The starting design, a 63-residue minibinder, had no reliably predicted way of sitting on its target, the bacterial CRISPR-associated endoribonuclease Cas2. All structures and binding outcomes described here were computed, and none was measured.

Target sequence: MTRRHYLVSYDISDDRRRNAVFKILEGQGDHVQYSVFFCEFNDRELAEVRARLRREINTTEDQVLLVDLGPSAAPLEHGIECLGRPYAPSVRTLVV

Starting binder sequence: MKGLFTYNEGKESKEEQALRFLRQVKPYVSPSIFKKVKAFVMKVAATPPGKGIDIDELREVLQ

Folding the sequences together gives this model.
């Protein structure tokens, strides 16, 4: 069962939702700074955390980023997962 | 935990919190992971609350 390192950040304005997300992550990793955690997950643990986070966030107001750092020196090219509002709207803004 | 994670502005900045954590974690992770952890936490510390992180910028700093 392979474990991978993750950085998790969140930007949540609502105090109740922010505290709920903090508590989910507090049980899973080390608090780095305001709204940032350093975690280690296997696939099962990641899926469980993702599900709990989805239940707590507001998908139009909140941002949670889960950044897969890999087991060591792997490049971080496509290891960013964003829950909630998207931030990098480059291609889709051209459709609007 | 709340006292540990709810610093006042007059006590310690987000950058100071990040630097303290980076010193503590450095001996326990590979150099490549440490570099990415540092880049990420510094980017978050530089981002105003409510702005969110630009994923393209984040990808660039994590390379």
């Amino acid at each position: 069962m392979t474990r991978r390192h993750y950085l998790v950040s969140y930007d949540i304005s609502d105090d109740r939702r922010r505290n709920a997300v903090f508590k989910i992550l507090e049980g899973q990793g080390d608090h780095v700074q305001y709204s940032v955690f350093f975690c280690e997950f296997n696939d099962r643990e990641l899926a469980e955390v993702r599900a709990r986070l989805r239940r707590e966030i507001n998908t139009t107001e909140d941002q949670v980023l889960l950044v897969d750092l890999g087991p060591s020196a792997a490049p971080l090219e496509h290891g960013i997962e964003c829950l909630g509002r998207p931030y990098a709207p480059s291609v889709r803004t051209l459709v609007v | 935990m709340k006292g540990l994670f709810t610093y006042n502005e007059g006590k310690e900045s987000k950058e100071e919190q990040a630097l303290r954590f980076l010193r503590q974690v450095k001996p326990y992770v590979s150099p490549s992971i440490f570099k990415k952890v540092k880049a990420f936490v510094m980017k978050v510390a530089a981002t105003p609350p409510g702005k969110g992180i630009d994923i393209d910028e984040l990808r660039e700093v994590l390379q």

Each mutant was made by replacing binder residues in the current lead, the best design up to that point, and was compared with it.

Ser32Asp, Lys36Arg and Leu58Ile together made predicted binding no different. The first two lay in helix 2 and the third in helix 3. The binder still had no dependable placement, so there were no contacts to interpret, and the starting design was retained.

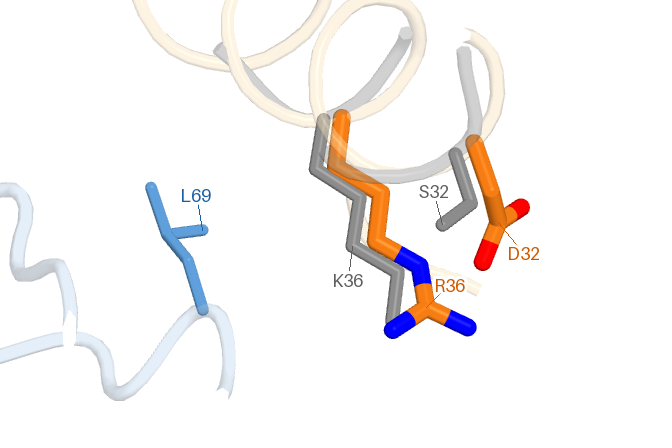
Lys36Arg and Ser32Asp are shown with target Leu69, with old side chains gray, new ones orange and target residues blue. Each close-up shows one of several predicted models, with close polar atoms joined by dashes; the text goes by what most predictions agree on, which may be fewer bonds.

Phe21Gln in helix 1, with Gly52Glu in a loop, was predicted to be detrimental to binding. Neither design had a trustworthy pose, which left the cause open.

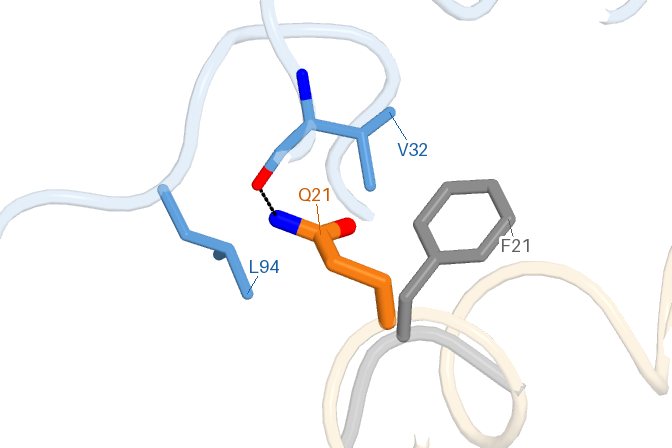
Phe21Gln is shown with target Val32 and Leu94.

For Val41Ser in helix 2, the computed result was a large gain. The binder now took up a defined position, with Ser41 hydrogen bonding to target Gln33 through both backbone and side chain. Valine has no hydroxyl to offer a glutamine amide, so the small polar serine plausibly helped fix the helix in place. This mutant became the current lead.

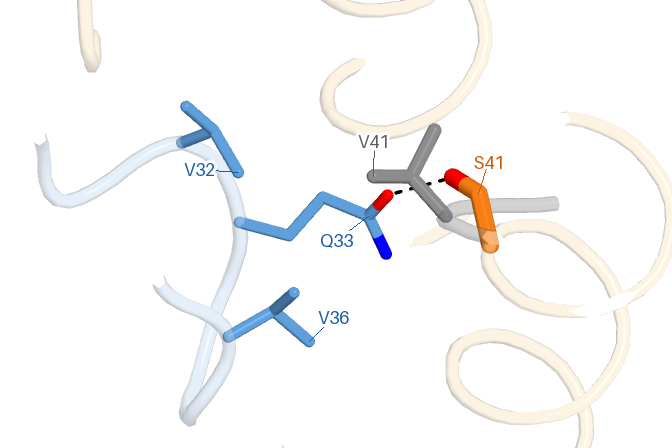
Val41Ser is shown with target Val32, Gln33 and Val36.

Tyr7Asn with Ala18Ser made predicted binding weaker. Loop residue Tyr7 had rested against target His31, Gln33 and Tyr34, whereas asparagine found no lasting partner. Position 18, in helix 1, only grazed target Gln33 either way. Binder residues 3 to 5 also lost their backbone hydrogen bonds to target Asp30, and a new one from binder Gly50 to target Arg85 apparently did not compensate.

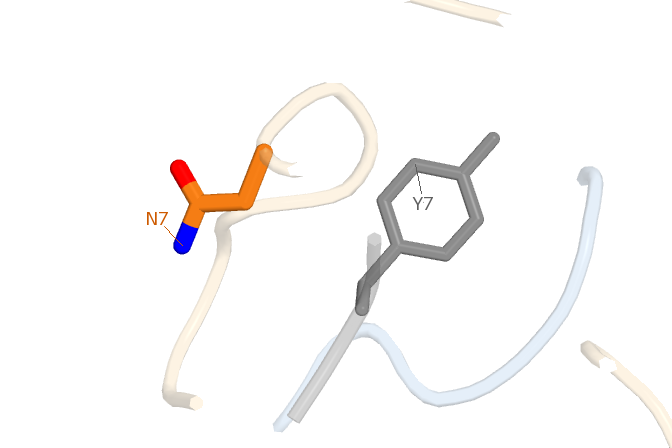
Tyr7Asn is shown, with no target residue close enough to draw.

Gln17Leu in helix 1 was expected to harm binding. Glutamine had lain against target Gln33 and hydrogen bonded to the backbone of target Tyr34. Leucine's side chain cannot make that bond, which may explain why the binder shifted and Leu17 merely brushed target Val32 and Gln33.

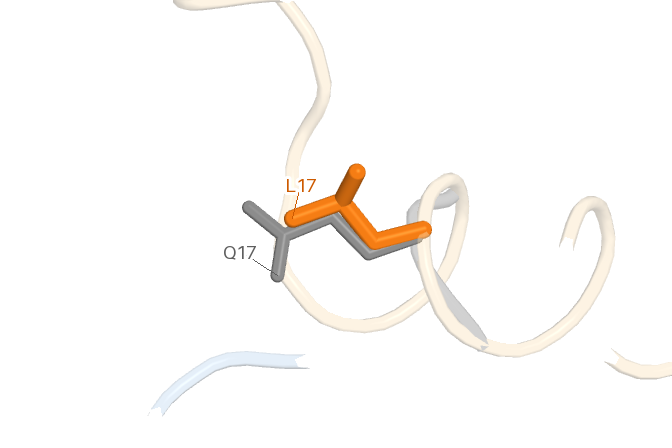
Gln17Leu is shown, with no target residue in drawing range.

For Tyr7Ser, the modelled result was a loss relative to the current lead. Serine gave up the contacts with target His31, Gln33 and Tyr34, and binder Phe5 stopped packing against target Asp30. This single replacement suggested that the broad aromatic ring mattered, and that a hydroxyl on a short side chain could not stand in for it.

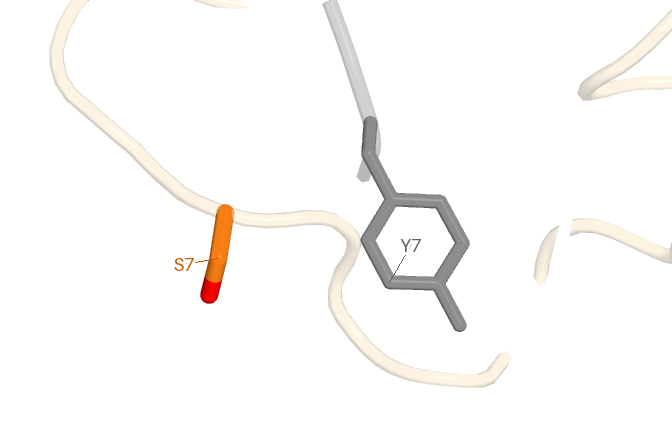
Tyr7Ser is shown, with no target residue near enough to include.

Glu9Pro made predicted binding stronger and was carried forward. Neither residue at this loop position held steady contact with the target, and binder Phe5 even lost a backbone hydrogen bond to target Asp30. The contacts did not explain the gain, though proline may have stiffened the loop usefully.

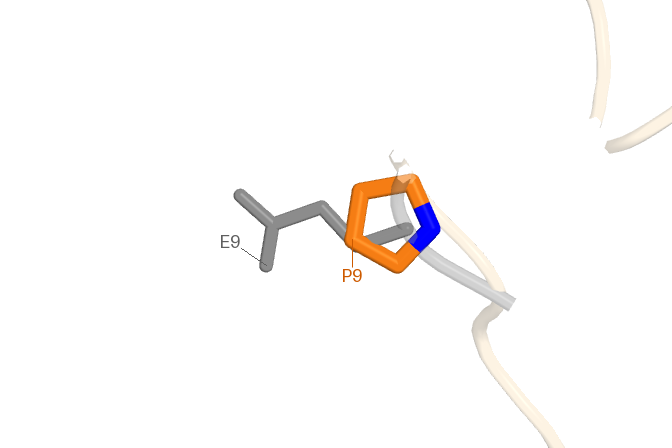
Glu9Pro is shown, with no target residue in drawing range.

Phe21Arg with Asp54Ser was predicted to be severely detrimental. Phe21 had nestled among target Leu7, Val32 and Phe38, and loop residue Asp54 had leaned on target Tyr87, but the mutant could not be placed reliably. Putting a charge into a hydrophobic patch was the likelier cause, although the two replacements were not separated.

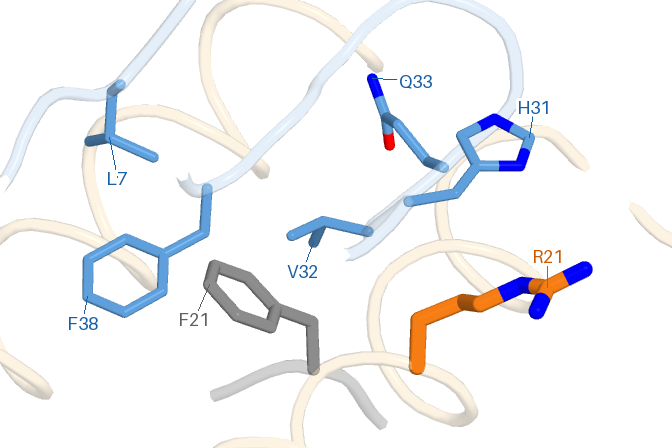
Phe21Arg is shown with target Leu7, His31, Val32, Gln33 and Phe38.

For Lys2Ile with Ile55Leu, the computed result was a large loss, and the pose became uncertain. Lys2, in the opening loop, had hydrogen bonded to the backbone of target Glu26 and Gly29, which an isoleucine side chain cannot do. Ile55 in helix 3 had touched target Leu65, Cys82 and Pro86 and shared a backbone hydrogen bond with that proline. Either the missing amine or leucine's different branching could have been responsible.

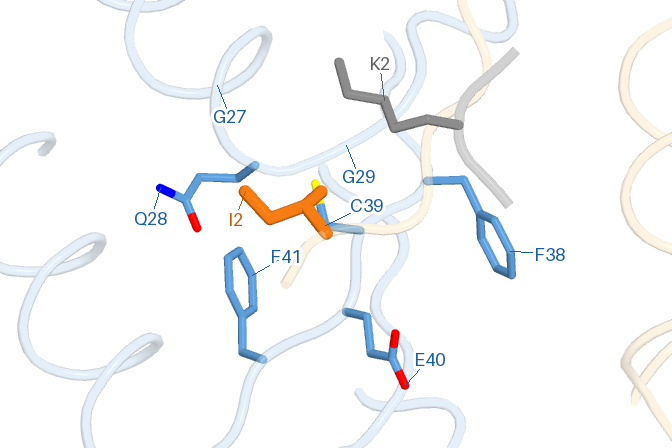
Lys2Ile is shown with target residues including Gly27, Gln28, Gly29 and Phe38.

Leu62Pro made predicted binding far weaker. Leucine had lain against target Ile80 from the end of helix 3, and with proline no clear docking remained. Proline offers less hydrophobic reach and lacks the backbone NH used in a helix, so it may have disturbed both contact and local shape.

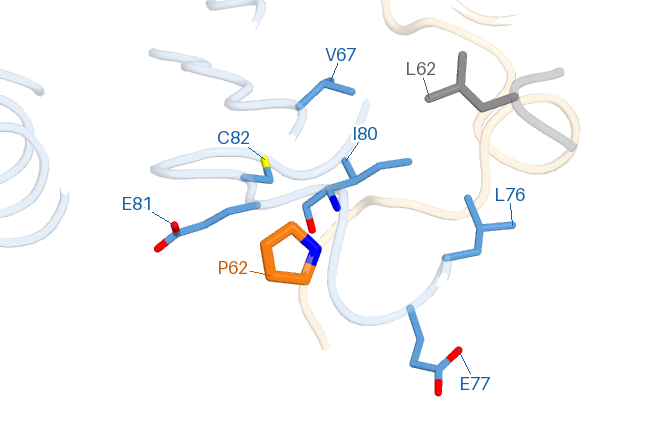
Leu62Pro is shown with target residues including Val67, Leu76 and Ile80.

Val25Ala with Asp54Leu was expected to impair binding. Val25 in helix 1 had reached target Phe38, but the shorter alanine did not. Leu54 kept the contact with target Tyr87, and binder Phe5 regained its backbone bond to target Asp30. The lost hydrophobic contact was therefore the more visible explanation, though it was not tested alone.

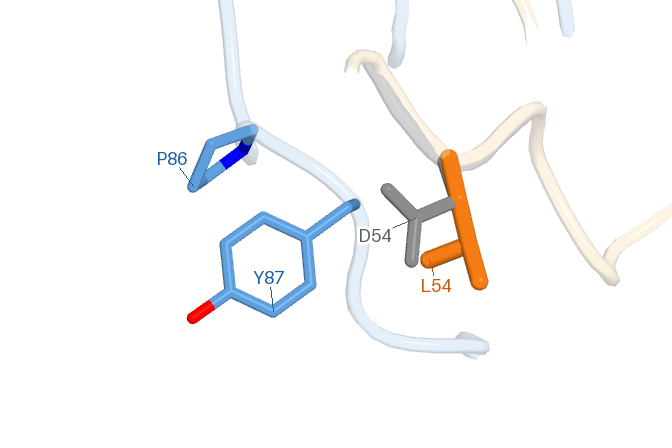
Asp54Leu is shown with target Pro86 and Tyr87.

For Phe21Gln with Arg59Met, the prediction was a large loss, with no settled pose. The pair removed the ring that met target Leu7, Val32 and Phe38 and the helix 3 arginine that met target Ile80. Once again a polar residue at position 21 accompanied a setback, but once again it had a companion replacement.

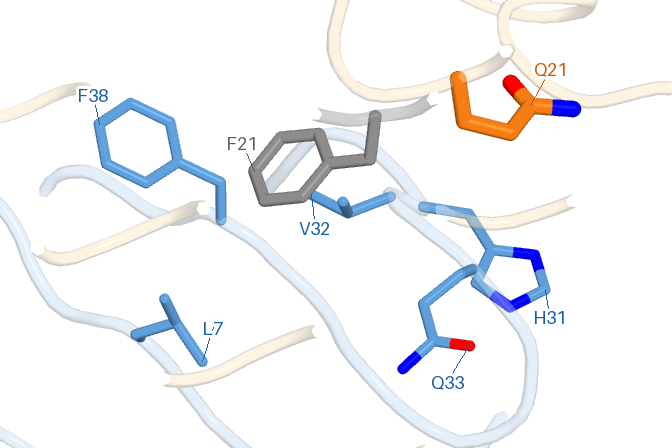
Phe21Gln is shown with target Leu7, His31, Val32, Gln33 and Phe38.

Glu15Lys left predicted binding about the same and was not kept. This helix 1 position had no persistent target contact with either charge, which probably explained its tolerance. A new contact between binder Met1 and target His5 brought no evident benefit.

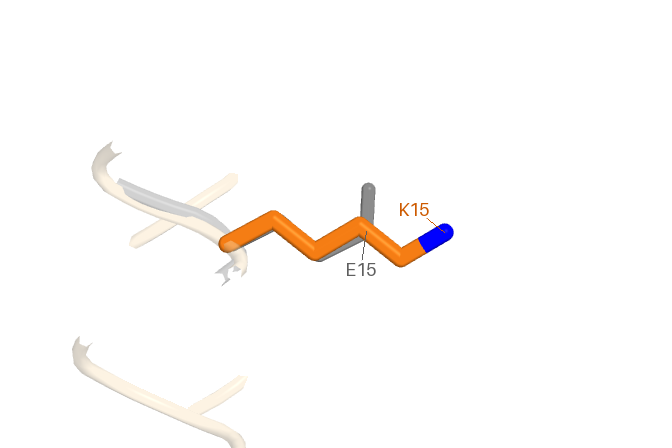
Glu15Lys is shown, with no target residue close enough to draw.

Asn8Gln was predicted to be detrimental relative to the current lead. Neither amide engaged the target steadily from this loop position, but binder Gln17 lost its packing against target Gln33. The longer side chain may thus have acted indirectly.

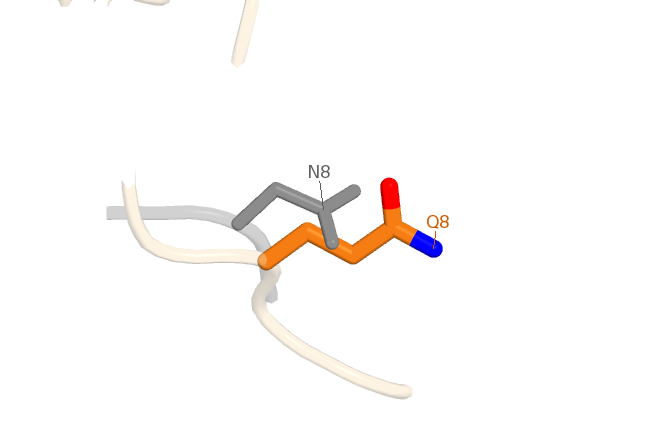
Asn8Gln is shown, with no target residue near enough to include.

For Gly52Tyr with Arg59Phe, the modelled result was a large loss. Gly52 had made a backbone hydrogen bond to target Asp11 and Arg59 had rested on target Ile80, while the mutant had no convincing placement. Glycine permits tight loop shapes that tyrosine may have obstructed, but Arg59 had now been replaced in two large setbacks and was also a suspect.

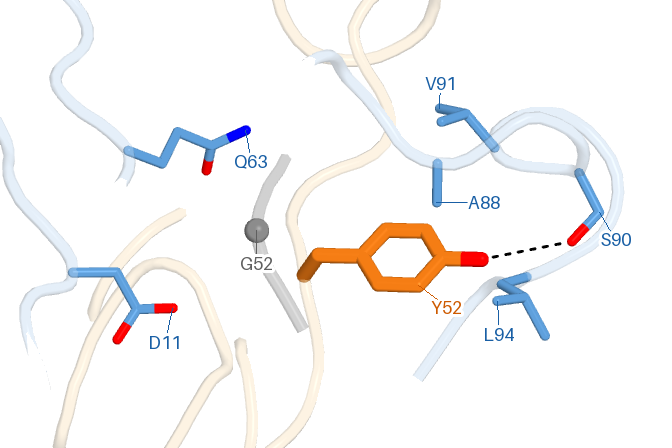
Gly52Tyr is shown with target residues including Asp11, Gln63 and Ala88.

Asn8Gln, Lys14Arg and Ile55Val together made predicted binding no different, so the current lead stood. Lys14 in helix 1 had packed against target Tyr34, which arginine only skimmed. The smaller Val55 exchanged isoleucine's packing and backbone bond for glancing contact with target Gln63 and Leu65, and binder Lys2 lost its bond to target Glu26. These thinner contacts did not explain the even result.

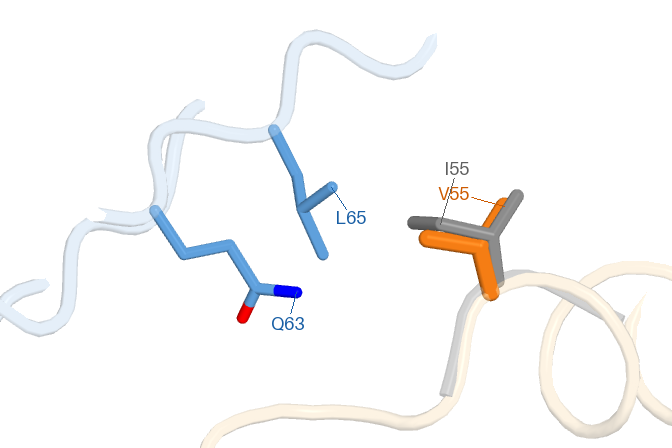
Ile55Val is shown with target Gln63 and Leu65.

Lys14Arg, Ile33Val and Ile55Val together were predicted to benefit binding, and all three were kept. Binder positions 2, 14 and 55 behaved as in the preceding mutant. Val33 in helix 2 met target Leu69 as isoleucine had, and binder Phe5 recovered its backbone bond to target Asp30. The edge over the preceding mutant could have come from keeping Asn8, adding Val33, or both.

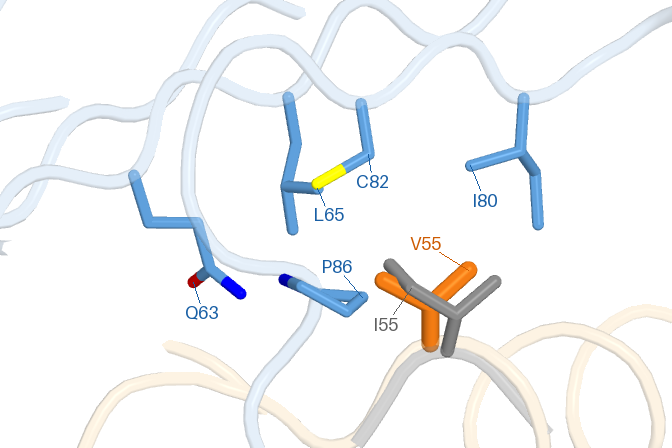
Ile55Val is shown with target Gln63, Leu65, Ile80, Cys82 and Pro86.

For Gln24Glu with Tyr28Lys, the computed result was a gain, and this mutant became the current lead. Neither helix 1 position touched the target consistently before or after, so the contacts offered no explanation. Glutamate and lysine four residues apart can form a salt bridge, which might have steadied the helix.

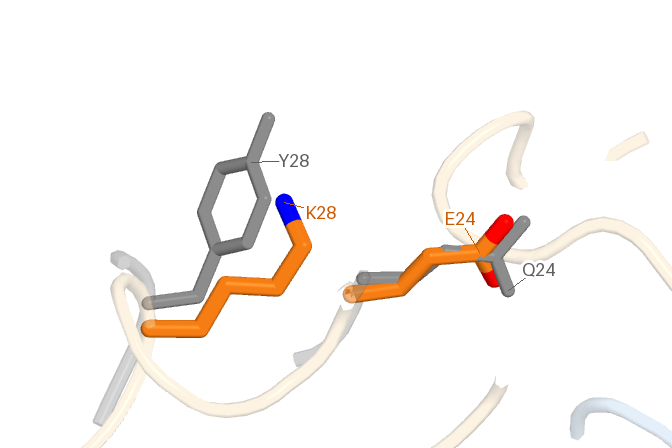
Gln24Glu and Tyr28Lys are shown, with no target residue in drawing range.

That mutant was the best design overall, carrying Glu9Pro, Lys14Arg, Gln24Glu, Tyr28Lys, Ile33Val, Val41Ser and Ile55Val. Its interface was confidently modelled, and its predicted binding was far better than that of the starting design.

Final binder sequence: MKGLFTYNPGKESREEQALRFLREVKPKVSPSVFKKVKAFSMKVAATPPGKGIDVDELREVLQ

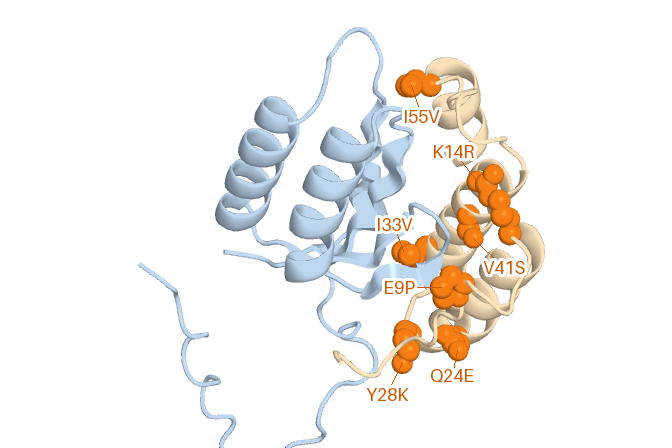
The final complex is shown with the target pale blue, the binder pale orange and side chains that differ from the start as orange spheres.

On this target, the predictions favored hydrophobic side chains covering the strands. Binder Phe5, Phe21 and Val25 gathered around target Phe38, with both rings also reaching target Val32. Binder Val37 and Phe40 between them covered target Leu7, Ser9, Leu65, Val67 and Leu69, while binder Val44, Ile53 and Leu62 met target Val36, Leu65 and Val67, respectively.

They also favored specific partners around target Gln33 and Tyr34: a small hydrogen-bonding serine at binder position 41, which gave the largest gain, a glutamine at 17 and an aromatic ring at 7. Elsewhere, the backbone of binder Gly50 to Gly52 bonded to target Asp11, that of binder Ile53 to target Gln63, and binder Lys36 to the backbone of target Asp68.

Single replacements argued against shrinking binder Tyr7, lengthening Asn8, making Gln17 nonpolar or putting proline at 62. With less certainty, because they came in pairs, the predictions also disfavored polar residues at 21, alanine at 25, larger residues in place of Gly52, and the loss of Lys2 or Arg59.